Designing an antibody against a fungal stress-response A/B barrel protein

A helical phenylalanine, ringed by antibody side chains, marks this site on a stress-response A/B barrel domain-containing protein from leotiomyceta. All structures here are modeled, so every binding effect is a prediction rather than a measurement.

Target: MTTTGVMHLVLFKLKDSLTEEQVKEFCDDMLALKSLCVHHETREPYIINSSGGRDNSPEGAQGGFTHGFVVEFSNEEQRDYYVFKDPAHQAFVKKNSPRFDDVRVLDYTKSVY

Starting antibody Fv: VH: EVQLVESGAEVKKPGSSVKVSCKASGGIFRDDLFSWVRQAPGQGLEWMGRIAVRHRIARYAQKFQGRVTITADESTSTAYMELSSLRSEDTAVYYCARDKLYKLYIIIAYWGQGTTVTVSS VL: QSALTQPASVSGSLGQSVTISCTGTSSDVEDLALVSWYQQHPGKAPNLMIYDDKRNPGVSNRFSGSKSGNTASLTISGLQAEDEADYYCSSNEDMWISVFGGGTKLTVL

Co-folded model of the target and the binder:
């Protein structure tokens, strides 16, 4: 079986009003999903890698988005579970949705152009 | 503009099933999310369930779990809701709606005209 | 399904302002997720008016929405006769599960 990883890119526009502590909490919560998200069938973590940070692009093309995150999955089924069913992901969104004004998501399967 | 056209009124006997259709135009159907919402006479709105067409994944309100099936047919740009084991209290107007995303939440945005389903002996 | 509590009815005089509340019920006293508001005239389908604090395109600026903690509010200023309708709030039980409040009948005096 050929494993074709799925990359999940998420850009957040965090509110200007957040304190440094609130920004750190948001980012810590997002990165913690790697350990908190477990698949209901296997009961095991399924996120392969996760990383993210504050935008520092020099081009001015970030469109007001302040932070970016990349989440890697082994396949589409695990990405779909994350998006549609995972309770830790849903708790993250409920807690943190008041802290951002906008979000942009783009997913791709590695090497599929 | 998105347009939603639901199938016509239905009269059903208790114990039977009904399948309401919702034909969508405008936009790209496979990228859409559709909700079904019902309203019994003189009552409030009840959300029944939602489908993500591209992924063929549906979520249902607990009240309807096991009795409702929501599907979609990309070739006809049509969403369906089937409710089984009908009872008189299932008499209602059944709305389809096209949802939209905002800040990772799903909002019921564009409504069909509604389909009246009457369940009587 | 999580309950959203709305008053059964509210009334206001022409030209005045009215506020309709929507309160979540939870043993854990959690903040509401994103809240939307719908207007429904008799015999018609509901119409999306407000989502979060944004007006749906075409909705008069007399309508505004706000949320604080476990309570969301729809405010209608400069009441007009055509504002007489049923109003529903909606929120998300989770990202994929929606719930409606019981509805509020607005009477314009």
């Amino acid at each position: 079986m050929t494993t074709t990883g799925v990359m999940h890119l998420v850009l957040f526009k965090l509110k200007d009003s957040l304190t440094e502590e609130q920004v750190k909490e948001f980012c810590d919560d997002m990165l913690a999903l790697k350990s908190l998200c477990v698949h209901h069938e296997t009961r095991e973590p399924y996120i392969i890698n996760s990383s993210g940070g504050r935008d520092n692009s020099p081009e001015g093309a970030q469109g007001g988005f302040t932070h970016g995150f990349v989440v890697e999955f082994s396949n589409e089924e695990q990405r779909d579970y994350y998006v549609f069913k995972d309770p830790a992901h849903q708790a993250f969104v409920k807690k943190n949705s008041p802290r951002f004004d906008d979000v942009r998501v783009l997913d791709y399967t590695k090497s599929v152009y | 503009e998105v347009q939603l056209v639901e199938s016509g009124a239905e009269v059903k006997k208790p114990g039977s099933s009904v399948k309401v259709s919702c034909k969508a135009s405008g936009g790209i159907f496979r990228d859409d999310l559709f909700s079904w919402v019902r309203q019994a006479p003189g009552q409030g709105l009840e959300w029944m369930g939602r489908i993500a067409v591209r992924h063929r994944i549906a979520r249902y309100a607990q009240k309807f779990q096991g009795r409702v099936t929501i599907t979609a047919d990309e070739s006809t740009s049509t969403a369906y809701m089937e409710l089984s084991s009908l009872r008189s209290e299932d008499t209602a107007v059944y709305y389809c709606a096209r949802d939209k995303l905002y800040k990772l939440y799903i909002i019921i945005a564009y409504w069909g005209q509604g389909t009246t389903v009457t369940v009587s002996s | 399904q999580s309950a959203l509590t709305q008053p059964a009815s509210v009334s206001g005089s022409l030209g005045q302002s009215v506020t309709i509340s929507c309160t979540g019920t939870s043993s854990d006293v959690e903040d509401l997720a994103l809240v939307s508001w719908y207007q429904q005239h008799p015999g018609k389908a509901p119409n999306l008016m407000i989502y979060d604090d944004k007006r749906n395109p075409g909705v008069s600026n007399r309508f505004s929405g706000s949320k604080s903690g476990n309570t969301a509010s729809l405010t209608i200023s400069g009441l007009q006769a055509e504002d007489e309708a049923d109003y529903y709030c909606s929120s998300n039980e989770d990202m994929w599960i929606s719930v409606f409040g019981g509805g509020t009948k607005l009477t314009v005096l």

Binder residues are labeled HC (heavy chain) or LC (light chain) and numbered sequentially along each chain. Unlabeled residues, like that phenylalanine, Phe84, are the target's. The starting design is the first running best.

1. HC I57V, HC K103E and LC E30D change residues that respectively touch Phe84, hydrogen-bond to the Phe100 backbone and form a salt bridge with Lys94. Here's the takeaway: predicted binding deteriorates sharply. The variant has no reliable placement on the target, so contacts cannot explain the drop.

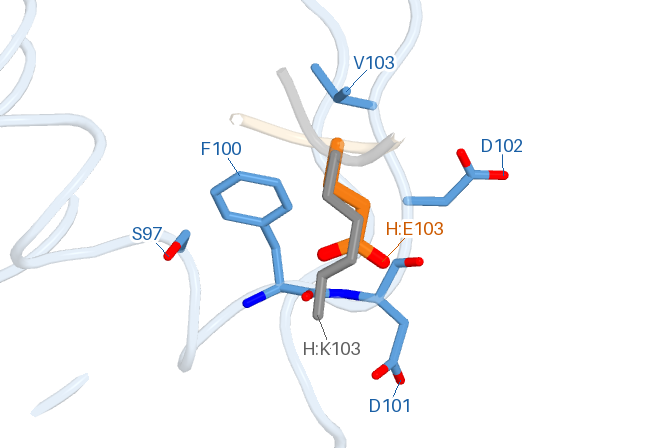
HC K103E, overlaid on the earlier pose near Phe100 and Asp101, with the old side chain gray, the new one orange and target residues blue. Each close-up shows one of several predicted models, with close polar atoms joined by dashes; only those that persist from model to model count as bonds in the text.

2. HC K103N and LC W96Y replace residues that hydrogen-bond to the backbones of Phe100 and Val83, respectively. After these edits, the binder is predicted to hold on more loosely than the running best does. Both replacements still touch the target, but both bonds disappear, a likely cost.

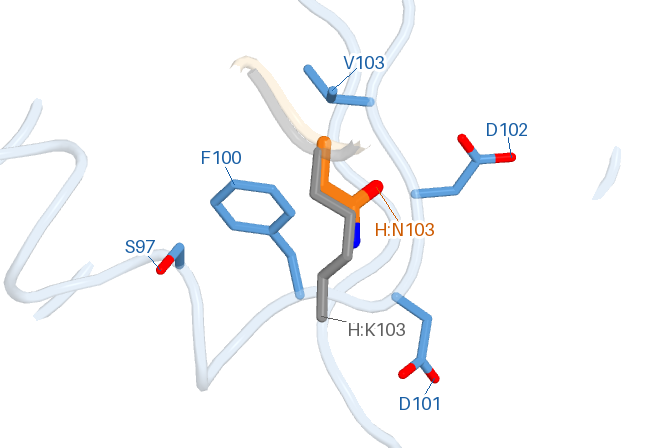
HC K103N beside Ser97, Phe100 and Asp101.

3. HC L104Y enlarges a leucine lying against Val93 and Val103, LC D31F replaces an aspartate grazing Lys94, and LC W96Y recurs at Val83 and Phe84. Together they may render the binder less potent. HC Tyr104 additionally reaches Phe12 and Phe100, and LC Tyr96 keeps the Val83 bond this time, so the contacts leave the decline unexplained.

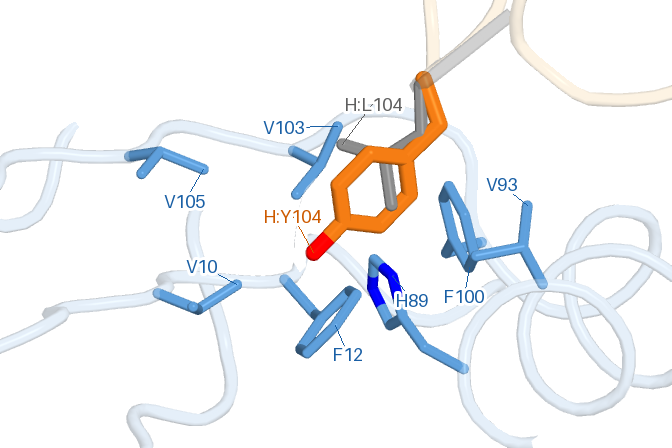
HC L104Y among Phe12, Val93, Phe100 and Val103.

4. LC D31R and LC D94R reverse the charges of aspartates that skim Lys94 and rest on Gln90, respectively. The takeaway: modeled binding deteriorates. LC Arg94 scarcely reaches Gln90, and LC Glu30 loses its salt bridge. Added positive charge near Lys94 is plausibly unfavorable.

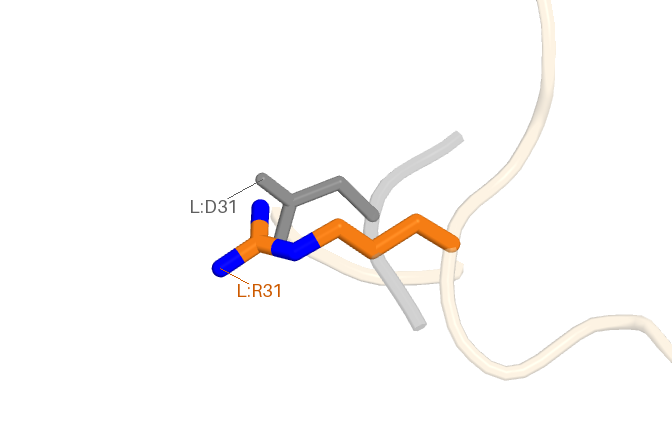
LC D31R, with no target residue close enough to draw.

5. HC Y105R replaces a ring lying on Val93 and Ser97, while LC D94N neutralizes the aspartate at Gln90. Afterward, the predicted hold is looser. The new residues hydrogen-bond to Ser97 and Gln90, but HC Arg105 misses Val93, LC Met95 leaves Gln90, and the Lys94 salt bridge breaks. The new bonds apparently cannot repay those losses.

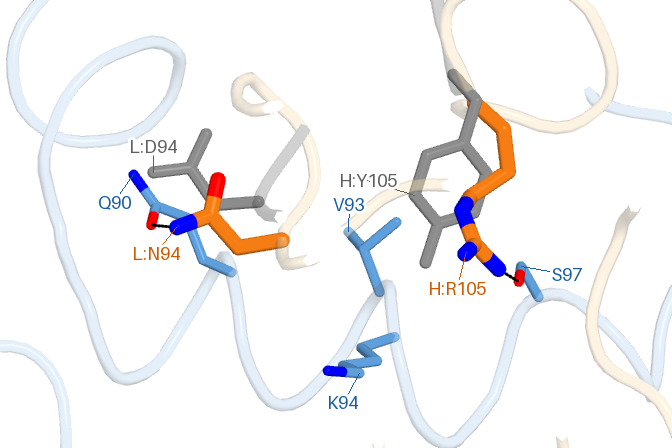
HC Y105R and LC D94N with Gln90, Val93, Lys94 and Ser97.

6. HC R59L removes an arginine bonded to the Phe84 backbone, and HC L104Q puts a polar group where leucine meets Val93 and Val103. The pair is expected to lower binding potency. HC Leu59 touches Lys85, while HC Gln104 trades the valines for Phe100 and a bond to the Ser97 backbone. Lost hydrophobic contact may contribute, though the Lys94 bridge and LC packing against Gln90 also go.

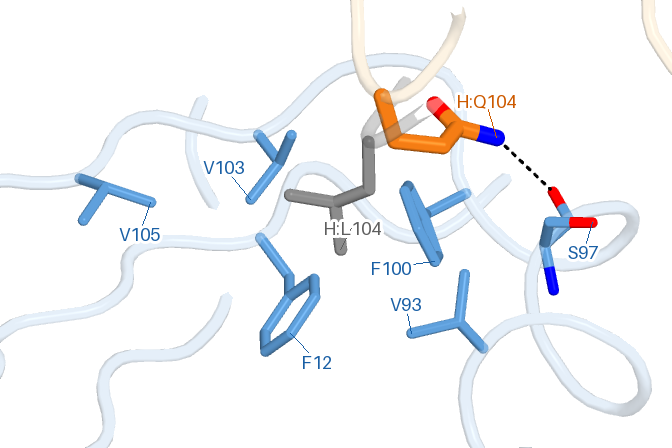
HC L104Q among Val93, Ser97, Phe100 and Val103.

7. HC H55Y alters a Phe84 contact, HC Y102N a residue without a regular partner, and LC M95D a methionine spanning His89, Gln90 and Val93. The takeaway: computed binding deteriorates greatly. No dependable pose emerges, so a penalty for burying charge in the methionine's place is only a guess.

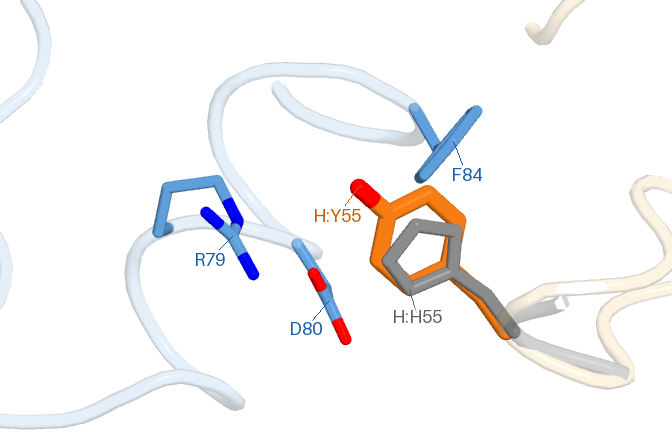
HC H55Y near Arg79, Asp80 and Phe84.

8. HC H55Y, at Phe84, now joins LC E30D, at the Lys94 bridge, and LC W96F, at the Val83 bond. After these edits, the modeled grip loosens. HC Tyr55 adds contact with Asp80, but the bridge and bond vanish. Aspartate is probably too short, and phenylalanine's ring has no hydrogen-bond donor.

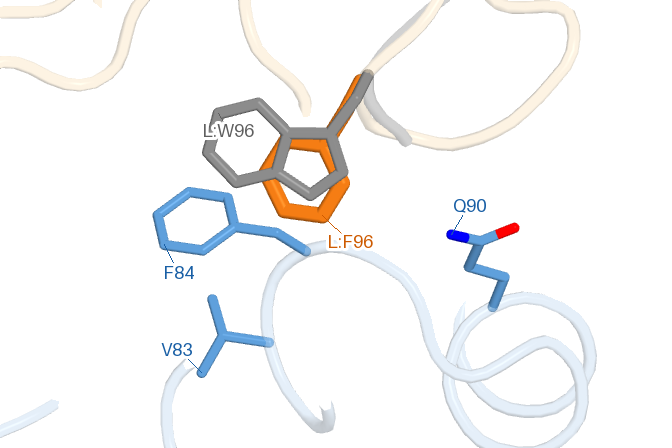
LC W96F beside Val83, Phe84 and Gln90.

9. HC D32Y, HC R56K and HC I106K change residues with no lasting target contact. They are predicted to make the binder more potent, and all carry forward into a new running best. The replacements make no lasting contact either, but HC Lys103 gains a bond to the Ser97 backbone, and the LC Asp31 backbone bonds to Lys94. An indirect effect on loop shape is possible, with no single edit identifiable as the cause.

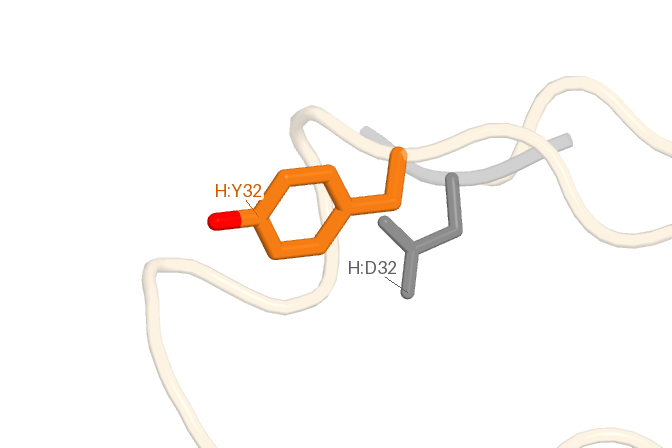
HC D32Y, with no target residue within drawing distance.

10. HC H55E replaces the histidine against Phe84, and LC L32W enlarges a leucine brushing Lys94. The takeaway: predicted binding weakens. LC Trp32 settles against Lys94 and Pro98, but Lys94 loses its salt bridge and hydrogen bond. HC Glu55 also sits near Asp80, suggesting repulsion.

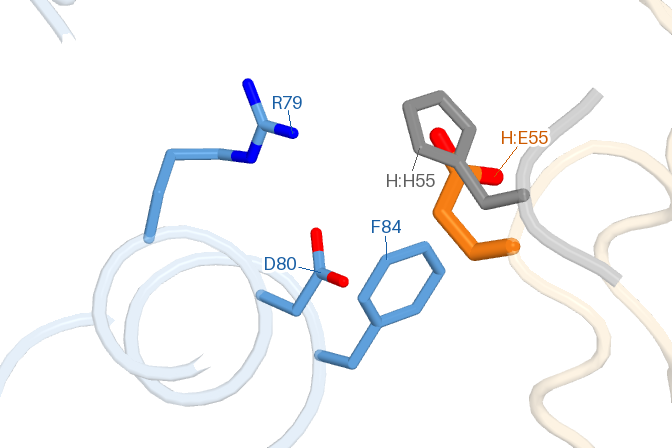
HC H55E near Arg79, Asp80 and Phe84.

11. HC R59F replaces the arginine bonded to the Phe84 backbone, and HC Y102H changes a tyrosine lacking a steady partner. Afterward, the binder is predicted to hold on more tightly, and both edits are kept. HC Phe59 lies against Phe84, HC Lys103 shifts its packing from Asp101 to Ser97, and HC Ala52 and HC Ile57 leave Phe84 and Asp80, respectively. Aromatic packing is a plausible benefit, though neither edit is tested alone.

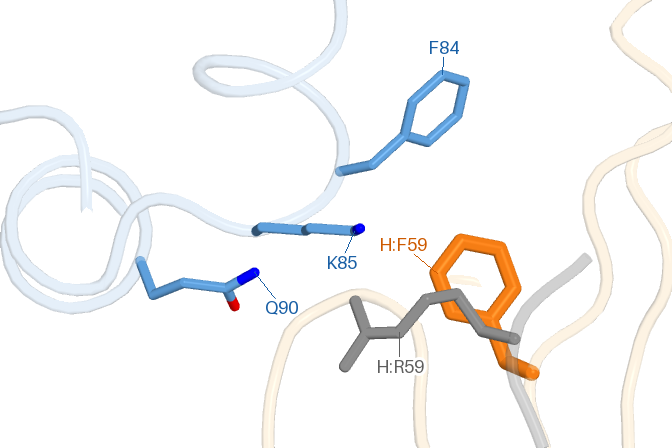
HC R59F beside Phe84, Lys85 and Gln90.

12. LC L32E changes the leucine at the edge of Lys94, and LC W96I replaces the tryptophan that bonds to Val83 and touches Phe84. They may render the binder far less potent. LC Glu32 meets Pro98, and LC Ile96 keeps Phe84 without the Val83 bond. Despite gains elsewhere, the Lys94 hydrogen bond and His89 contact also disappear. Losing both tryptophan's ring and its donor may be especially costly.

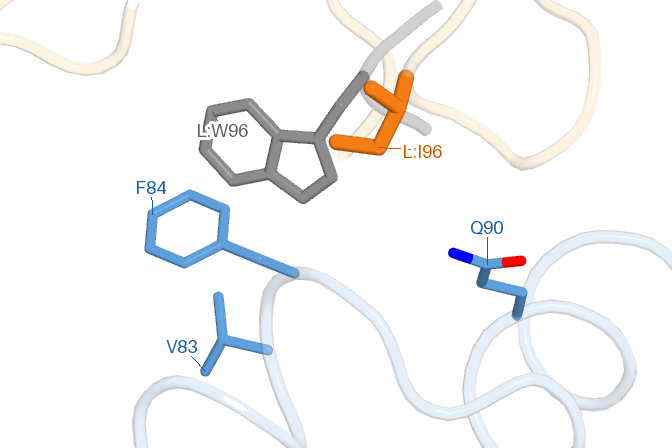
LC W96I beside Val83, Phe84 and Gln90.

13. LC L32F puts a ring where leucine grazes Lys94, and LC D94E lengthens the aspartate on Gln90. The takeaway: computed binding deteriorates. LC Phe32 gains nothing, LC Glu94 only skims Gln90, and LC Asp31 loses its Lys94 bond, suggesting a poorer fit along this helix.

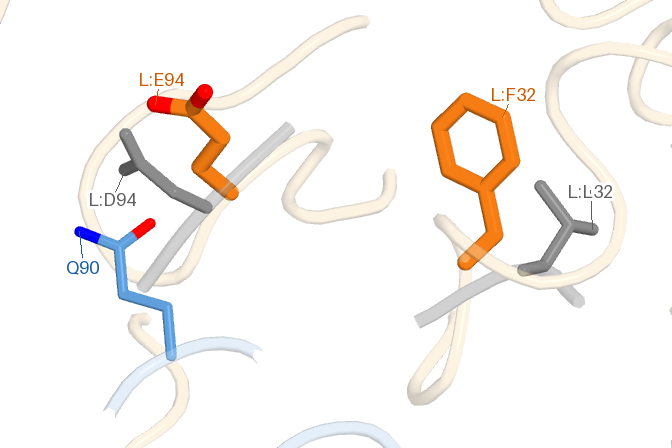
LC L32F and LC D94E with Gln90.

14. LC A33G trims an alanine just reaching Lys94, while LC W96F again replaces the tryptophan at Val83 and Phe84. After these edits, the expected hold is looser. LC Phe96 touches both residues without the backbone bond. That loss may matter, as may glycine's flexibility.

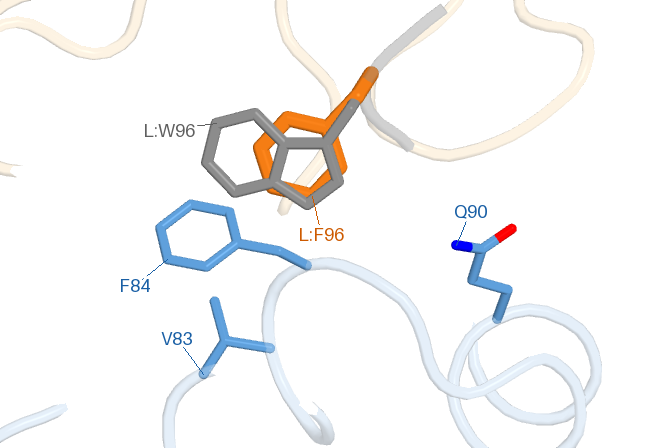
LC W96F with Val83, Phe84 and Gln90.

15. HC K103L replaces the lysine bonded to the Ser97 and Phe100 backbones, and LC M95I the methionine across His89, Gln90 and Val93. The pair may render the binder less potent. HC Leu103 makes neither bond, and LC Ile95 misses His89. These losses seem to outweigh new contacts, including a salt bridge from LC Asp53 to Lys15.

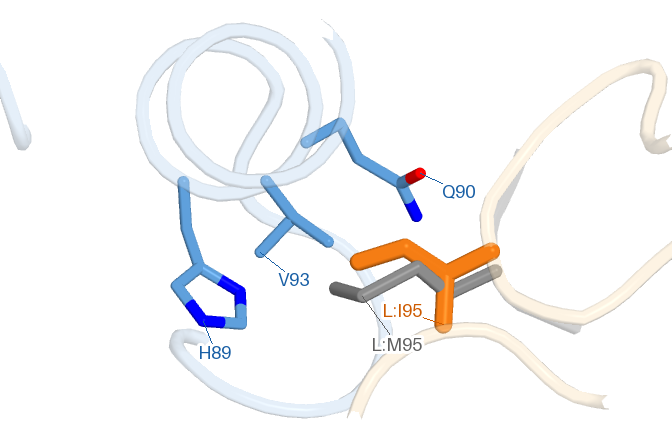
LC M95I beside His89, Gln90 and Val93.

16. HC L101S changes a leucine with no consistent target contact, and LC D94H replaces the aspartate on Gln90. The takeaway: predicted binding improves, and both edits carry forward. LC His94 stays against Gln90, HC Ser101 has no steady partner, and HC Lys103 regains Asp101. Such modest shifts do not clearly explain the gain.

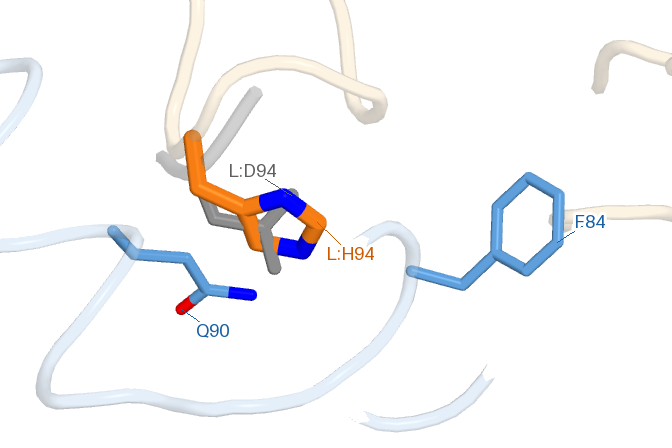
LC D94H near Phe84 and Gln90.

17. HC K103L, LC E30D and LC W96F replace the lysine bonded to Ser97 and Phe100, the glutamate paired with Lys94, and the tryptophan bonded to Val83. Afterward, the modeled grip is far looser than the running best's. All those polar links disappear, and new contacts from HC His102 to Arg104 and HC Leu104 to Phe100 apparently cannot compensate.

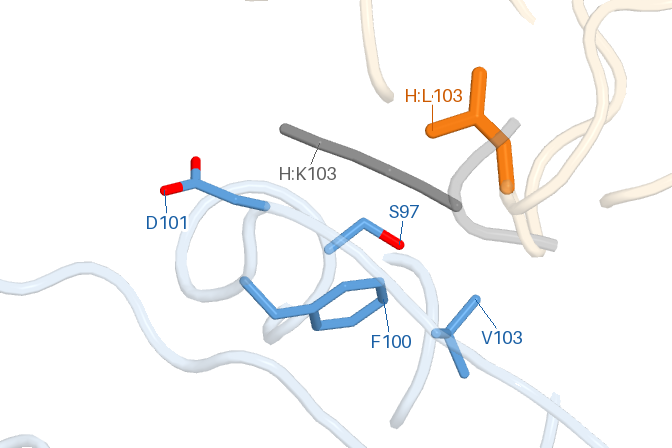
HC K103L near Ser97, Phe100, Asp101 and Val103.

The overall best is variant 16, predicted to bind far better than the start. It carries HC D32Y, R56K, R59F, L101S, Y102H and I106K, plus LC D94H.

Final design: VH: EVQLVESGAEVKKPGSSVKVSCKASGGIFRDYLFSWVRQAPGQGLEWMGRIAVRHKIAFYAQKFQGRVTITADESTSTAYMELSSLRSEDTAVYYCARDKSHKLYKIIAYWGQGTTVTVSS VL: QSALTQPASVSGSLGQSVTISCTGTSSDVEDLALVSWYQQHPGKAPNLMIYDDKRNPGVSNRFSGSKSGNTASLTISGLQAEDEADYYCSSNEHMWISVFGGGTKLTVL

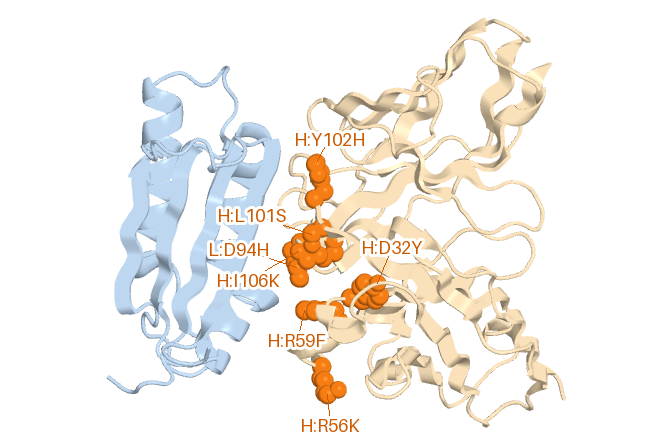
The final complex, with the target pale blue, the binder pale orange and side chains that differ from the start as orange spheres.

What does this target want? The edits come in groups, so each preference is an inference. Around Phe84, the predictions favor rings and hydrophobic side chains: HC His55, HC Ile57, HC Phe59 and LC Trp96, which also bonds to the Val83 backbone. From His89 to Val93, they favor flexible, nonpolar LC Met95, with LC His94 against Gln90 and HC Leu104 and HC Tyr105 covering Val93.

For polar anchors, they favor long side chains: LC Glu30 reaching Lys94, and HC Lys103 bonding to the Ser97 and Phe100 backbones despite nearby Lys15. They disfavor variants that shorten these anchors, replace LC Trp96, put acid near Asp80 or arginine near Lys94, or trade the cover over Val93 for new hydrogen bonds.